# A nanobody against a Shewanella DUF3024 protein

The surface covered by the starting nanobody ran from a helix-and-loop stretch near the target's N-terminus, across neighboring strands, to its C-terminal tail. The target was a DUF3024 domain-containing protein from an unclassified Shewanella, possibly a single domain of it.

Target sequence: MAISEFEIKRCEKELDKFIDEHRPPVHVRDQLDISYQIENQSVVLFEIRANFRNPSEKLDIPIAKATYVKTQKVWKIYWQKSDLKWHVYEPVATVKHLEDFLNVVGQNEYDCFFS

Starting nanobody: QVQLQESGGGLVQAGGSLRLSCAASRSIFSGFLMNWYRQPPGMQRELVATIGRFGETRYADSVKGRFTISRDRARNTVYLQMNSLKPEDTGVYYCNAVPLIVRKGEEPDYWGQGTQVTVSS

Here is the predicted structure of the unmutated complex.
Amino acid sequence: MAISEFEIKRCEKELDKFIDEHRPPVHVRDQLDISYQIENQSVVLFEIRANFRNPSEKLDIPIAKATYVKTQKVWKIYWQKSDLKWHVYEPVATVKHLEDFLNVVGQNEYDCFFS
Amino acid sequence: QVQLQESGGGLVQAGGSLRLSCAASRSIFSGFLMNWYRQPPGMQRELVATIGRFGETRYADSVKGRFTISRDRARNTVYLQMNSLKPEDTGVYYCNAVPLIVRKGEEPDYWGQGTQVTVSS
């Protein structure tokens, strides 16, 4: 999938739905939330949390990334380990559709994306 | 699904101490924000203390310096150590667990049933 302006809007619609369905409840959103960013051929999901030293300041912590590989027509799934580098998510390394990536993260079956 | 069970409440004289425990039915370290709330008699529930995924802590101004939130990963338990207790600290104390990502078909967060703390003068 080439990420054109029109395709970006389709991705945003799917991502907005994911955020709406999976974000923490309202009473904690000043402390904890989730968000996304679309960059080039990648979608990155973030944890948003308050900086405990300055609660009005927010920190964006990467959770998971999907990068579209147009030659293979798949999304490669990555997670960020404690070394702050992106590693292939070995339980499900590739998926065909962005929705499949979002389902993988939403289930978090192996607890990789937060540990 | 996570079930939370608070314990350690009771009657204590002003100046005394209590330690509340919140035991979870499964691991709470895979992306949960853990809170203690309290509901004073006739008042709305209020946040008391928070411990985040990385061990960072926050406290309400009214308890800062007297209360300490902590956790024991091996026991799946969060604690609230309450020192120098005042009559104003009287209320029902609730444990709350909030997942970073709410799974489809599951609760948006989890609450215990509460434990009564009564501080007599």

All structures and binding effects described here were computed, not measured. Numbering is sequential along each chain and follows no antibody scheme. Mutations always refer to the nanobody, and each mutant was built on and compared with the template, the best design up to that point.

## R58→Q

R58, in CDR2, only grazed target Q31. The R58→Q mutant was predicted to bind more strongly and became the template. Q58 lay against target F52 and hydrogen-bonded to the backbone at A50 and F52, probably because an amide suits exposed peptide groups. The interface also shifted elsewhere: binder N35 gained a hydrogen bond to target Q31, while binder Y37 and T50 lost theirs.

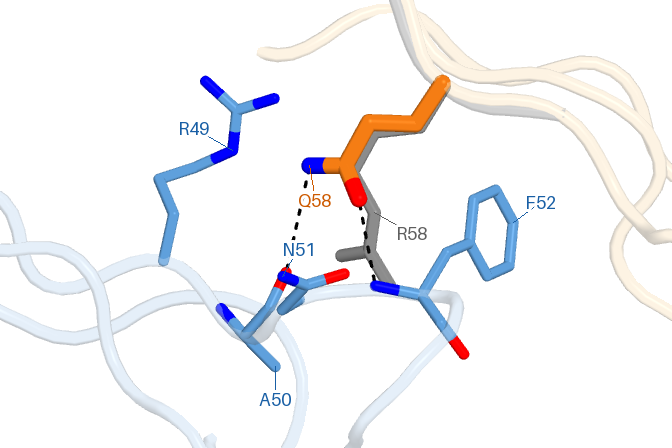
R58→Q near target R49, A50, N51 and F52, with the old binder overlaid on the new pose (old side chain gray, new orange, target residues blue). These views use one predicted model apiece and draw its polar contacts as dashes; the description keeps to bonds found in a majority of the models.

## N35→Q

N35, in CDR1, hydrogen-bonded to target Q31. Predicted binding after N35→Q was weaker. Glutamine hardly reached Q31, and binder Q58 lost its bond to the target's F52 backbone. The longer side chain probably put the same amide in a less useful place.

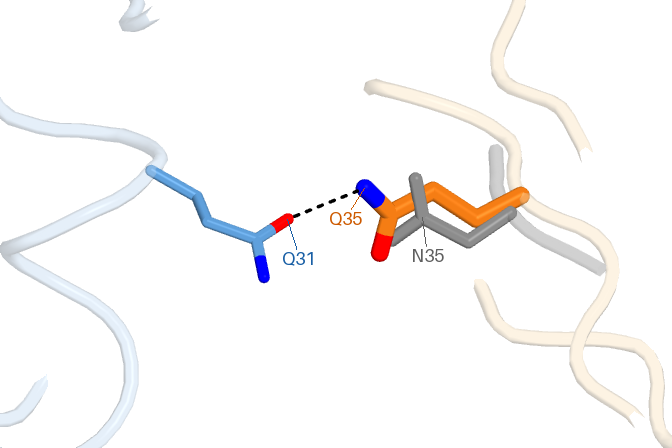
N35→Q beside target Q31.

## L33→T + R53→H

L33, in CDR1, rested against target Q31, L32 and R49. CDR2's R53 salt-bridged to target E47, bonded to the P62 backbone and touched I63 and F114. In the computational screen, the pair weakened binding. T33 traded its packing for a hydrogen bond to R49, and H53 made only a hydrogen bond in place of the E47 salt bridge. Either lost bulk or lost charge could have been responsible.

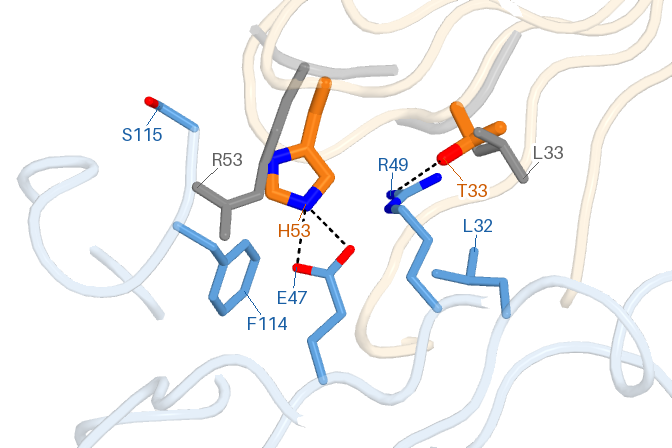
L33→T + R53→H near target L32, E47, R49, F114 and S115, with the old binder overlaid on the new pose.

## L33→Y + F54→I

L33 met target Q31, L32 and R49, while CDR2's F54 covered target I61, K81, S82 and L84. These mutations left predicted binding about the same, and the template stayed. Y33 added hydrogen bonds to target E47 and R49, whereas I54 left the old patch for R49. Gains and losses may have cancelled.

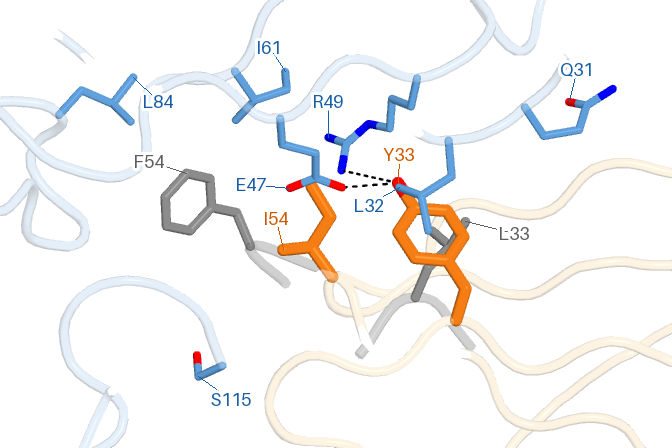
L33→Y + F54→I among target Q31, L32, E47, R49, I61 and L84.

## F29→D

F29, in CDR1, had marginal contact with target F114. Under F29→D, the interface was expected to weaken. D29 was equally peripheral, so its own contacts did not explain the result. Binder F54 lost target K81, S82 and L84, hinting at an indirect effect on loop placement.

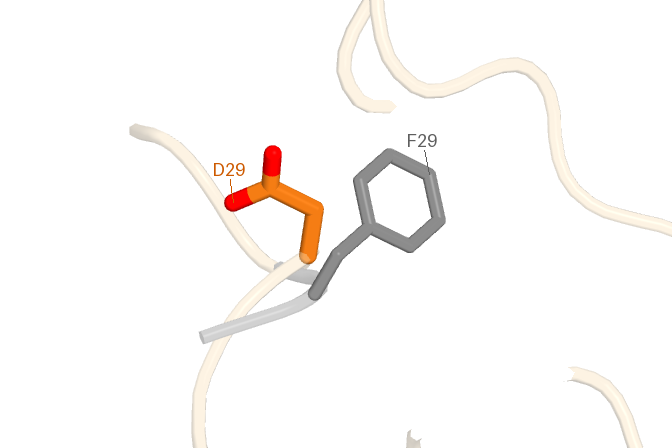
F29→D, with no target residue close enough to draw.

## P99→D + R103→S

In CDR3, P99 brushed target P24 and L32, and R103 brushed G106 and Q107. The double mutant was predicted to bind far more weakly. No reliable bound arrangement emerged, so its contacts could not be read. An acid near nonpolar residues may have been costly, but the two mutations were not separated.

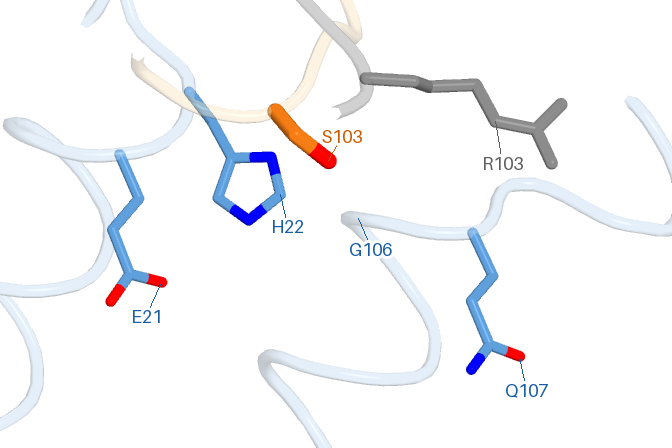
R103→S near target E21, H22, G106 and Q107, with the mutant overlaid on the template's pose.

## L100→V + P108→S

In CDR3, L100 sat among target L32, I34, E47, I63 and F114, and P108 lay on target P25. Modelled binding after these mutations was stronger, and both entered the template. V100 retained only L32 and E47, and S108 still met P25. Binder F32 and P99 now reached target Y110, and binder T50 regained its bond to Q31. A smaller side chain or a freer backbone may have let the loop settle differently.

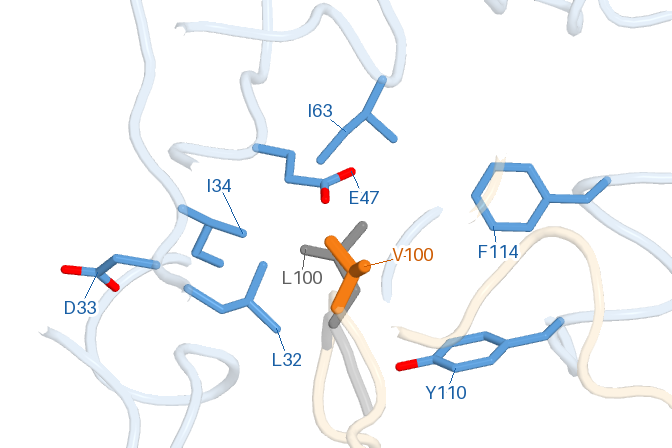
L100→V among target L32, I34, E47, I63, Y110 and F114.

## E56→D + D109→E

E56, in CDR2, salt-bridged to target R49 but also lay near the like-charged target E47. D109, in CDR3, scarcely reached target H27. The screen predicted stronger binding, and both mutations were carried forward. D56 kept the salt bridge without crowding E47, and binder E109 hydrogen-bonded to H27, although the Y110 contacts lapsed. Shortening one acid plausibly eased repulsion while lengthening the other supplied reach.

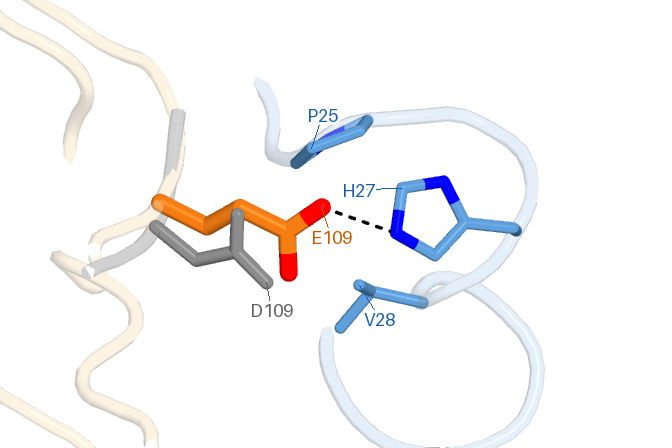
D109→E beside target P25, H27 and V28.

## P99→W + V102→H

P99 skirted target P24 and L32, while CDR3's V102 leaned on target H22 and hydrogen-bonded to it through the main chain. The pair left computed binding essentially unchanged and was not kept. W99 remained marginal, and H102 preserved the H22 contacts. Main-chain bonds need no particular side chain, which probably explained the tolerance at 102.

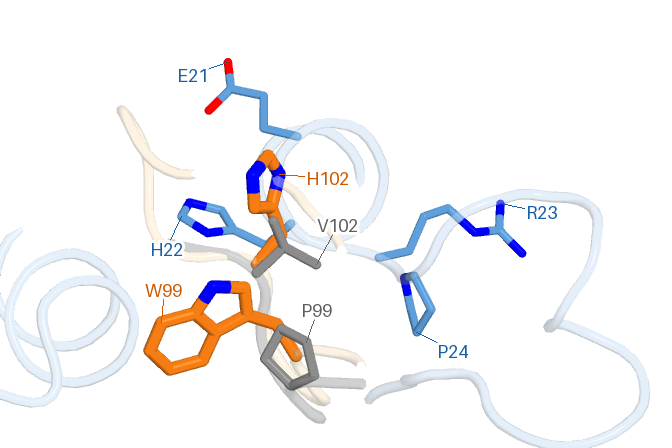
P99→W + V102→H beside target E21, H22, R23 and P24.

## V100→I + V102→L

V100 now touched target L32, E47 and F114, and V102 held target H22. With these mutations, the interface was expected to be neither stronger nor weaker, so the template stood. I100 contacted L32 and E47 but not F114, and L102 kept the main-chain bonds. The added bulk apparently found nothing useful to fill.

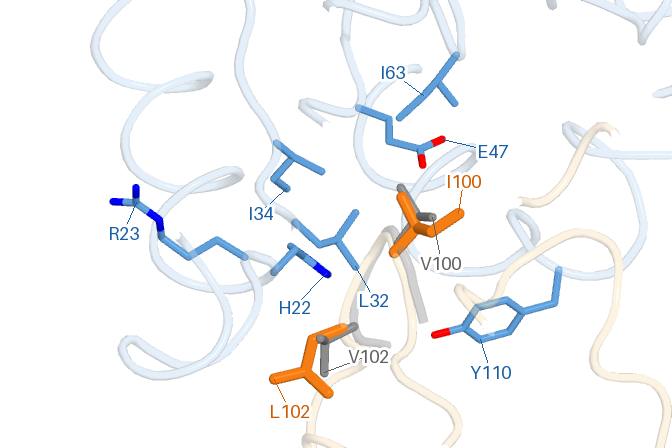
V100→I + V102→L near target H22, L32, I34, E47, I63 and Y110.

## F54→A + S108→Y

F54 covered target I61, K81, S82 and L84, and S108 touched target P25. This mutant was predicted to bind more weakly than the template. A54 made no lasting contact, while Y108 still rested on P25. Losing the ring at 54 was the likelier cause, though it was not tested alone.

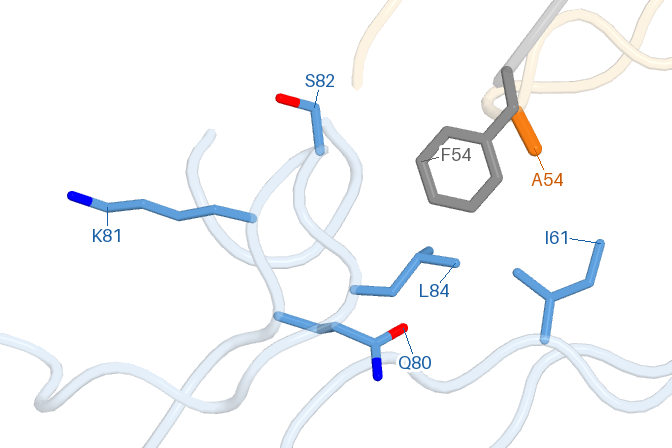
F54→A beside target I61, Q80, K81, S82 and L84.

## L33→Y + F54→N

L33 lay against target Q31, L32 and R49, and F54 against the I61 and L84 patch. Predicted binding after this pair was weaker. Y33 kept leucine's partners without adding hydrogen bonds, and N54 only skimmed target R49 and I61. Since L33→Y + F54→I had held level, the difference pointed to asparagine, probably too small and polar for this site.

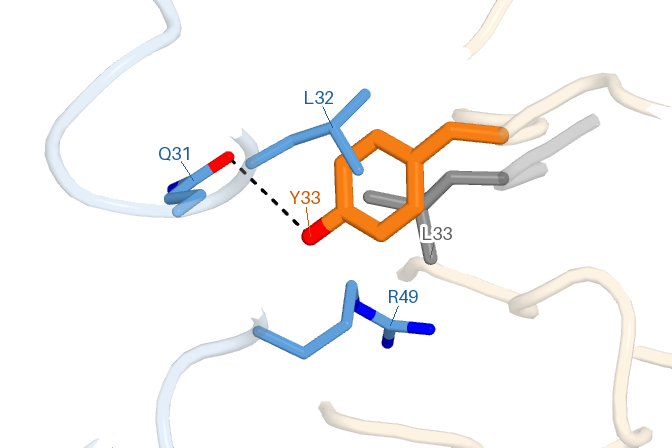
L33→Y beside target Q31, L32 and R49.

## L33→R + N35→D

L33 contacted target Q31, L32 and R49, and N35 hydrogen-bonded to Q31. In the screen, these mutations lowered predicted binding. R33 kept L32 and bonded to the Q31 backbone but left R49, perhaps repelled by its charge. D35 lost touch with the target, so both mutations at 35 had broken the Q31 bond and accompanied weaker predictions.

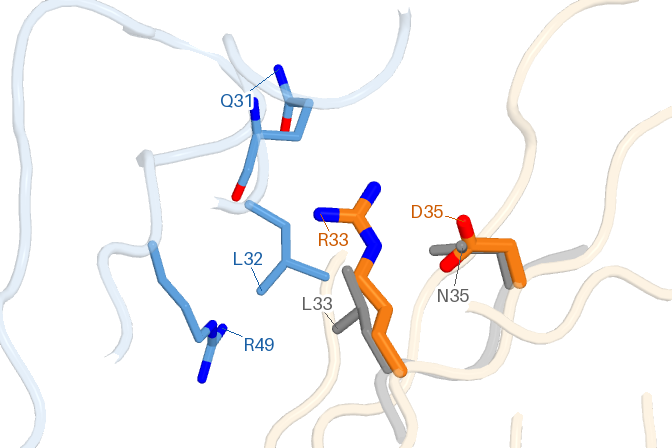
L33→R + N35→D near target Q31, L32 and R49.

## G31→K + V98→G

G31, in CDR1, just reached target F114, and CDR3's V98 nestled against target V28 and L32. The pair greatly weakened modelled binding. The nanobody adopted a different pose, with G98 off the target and K31 grazing target Q37. Removing a hydrophobic support could have caused this, as could forcing a long side chain into a glycine position.

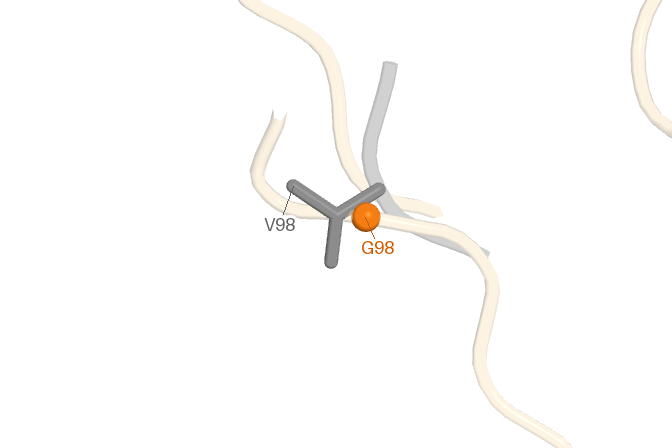
V98→G with the old binder overlaid on the new pose and no target residue close enough to draw.

## K104→P

K104, in CDR3, had slight contact with target H22. Under K104→P, the interface was expected to stay about as strong, and lysine was retained. Proline settled against H22 while binder V100 lost target F114, possibly an even trade.

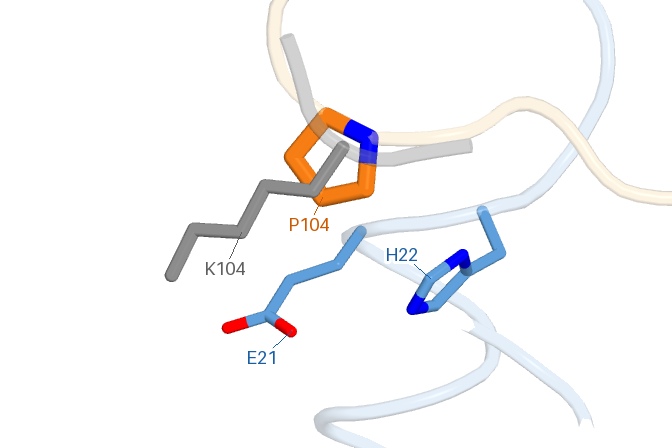
K104→P beside target E21 and H22.

## F54→L + I101→L

F54 spanned target I61, K81, S82 and L84, and CDR3's I101 sat among target F18, H22, I63 and F114. The mutant was predicted to bind on par with the template and was set aside. L54 kept only I61, while L101 exchanged I63 for target I34 and V105. Both sites seemed to accept another sizeable hydrophobic residue, although compensation was possible.

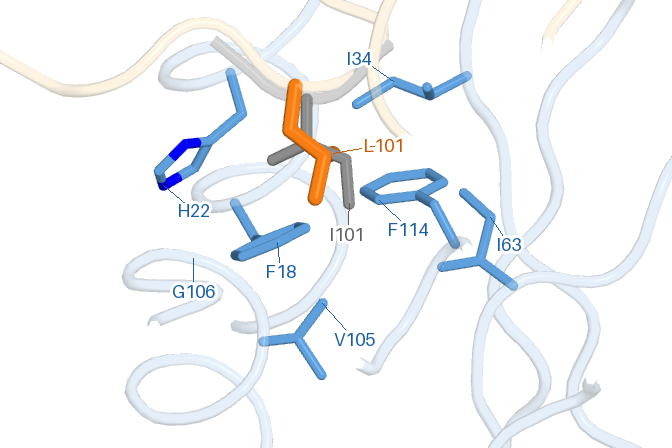
I101→L among target F18, H22, I34, I63, V105 and F114.

## M34→V + V98→I

M34, in CDR1, had no persistent target contact, and V98 touched target V28 and L32. Computed binding after these mutations was stronger, and both were kept. V34 stayed off the target, and I98 had the same partners as valine. Binder S27 gained a hydrogen bond to target D111, and binder F32 and P99 returned to target Y110. Fuller packing at 98 or an internal adjustment of CDR1 could have contributed.

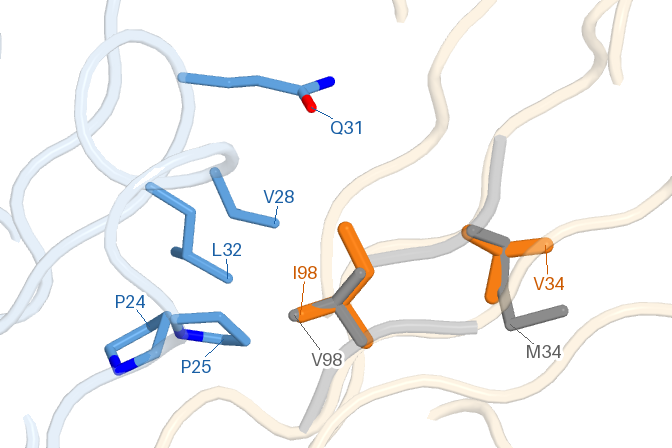
M34→V + V98→I near target P24, P25, V28, Q31 and L32.

## The final design and what the target favored

That last template was the best overall, carrying M34→V + E56→D + R58→Q + V98→I + L100→V + P108→S + D109→E. It had a confidently modelled interface and was predicted to bind far more strongly than the start.

Final nanobody: QVQLQESGGGLVQAGGSLRLSCAASRSIFSGFLVNWYRQPPGMQRELVATIGRFGDTQYADSVKGRFTISRDRARNTVYLQMNSLKPEDTGVYYCNAIPVIVRKGEESEYWGQGTQVTVSS

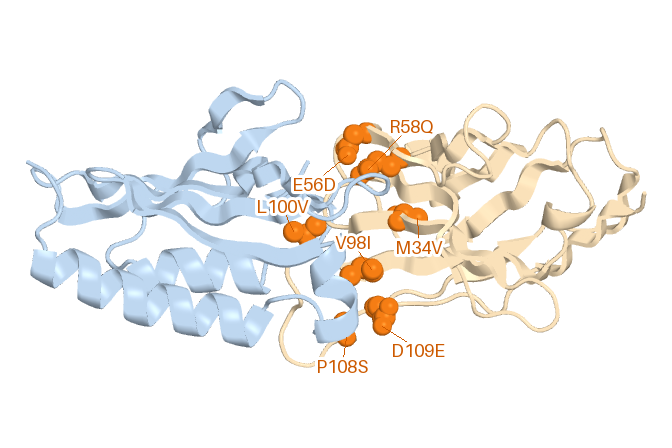
The final complex, with the target pale blue, the binder pale orange and side chains differing from the start as orange spheres.

The predictions favored hydrophobic CDR3 side chains: isoleucine at 98 against target V28 and L32, valine or isoleucine at 100, and isoleucine or leucine at 101 near target H22 and F114. Position 102 held H22 through its backbone and tolerated varied side chains. CDR2 did best with a sizeable hydrophobe at 54, where phenylalanine covered the I61 and L84 patch most fully.

Polar positions appeared to need the right reach. The favored binder residues were N35 for target Q31, Q58 for the A50 and F52 backbone, R53 for E47, D56 for R49, and E109 for H27. CDR1's contacts with target Y110 and D111 completed the surface.

The predictions argued against glutamine at 35 and aspartate at 29, each tested alone. Evidence from paired mutations also discouraged small or polar residues at 54, aspartate at 35, threonine or arginine at 33 and histidine at 53. The combinations most to be avoided were P99→D + R103→S and G31→K + V98→G, which disrupted the modelled pose itself.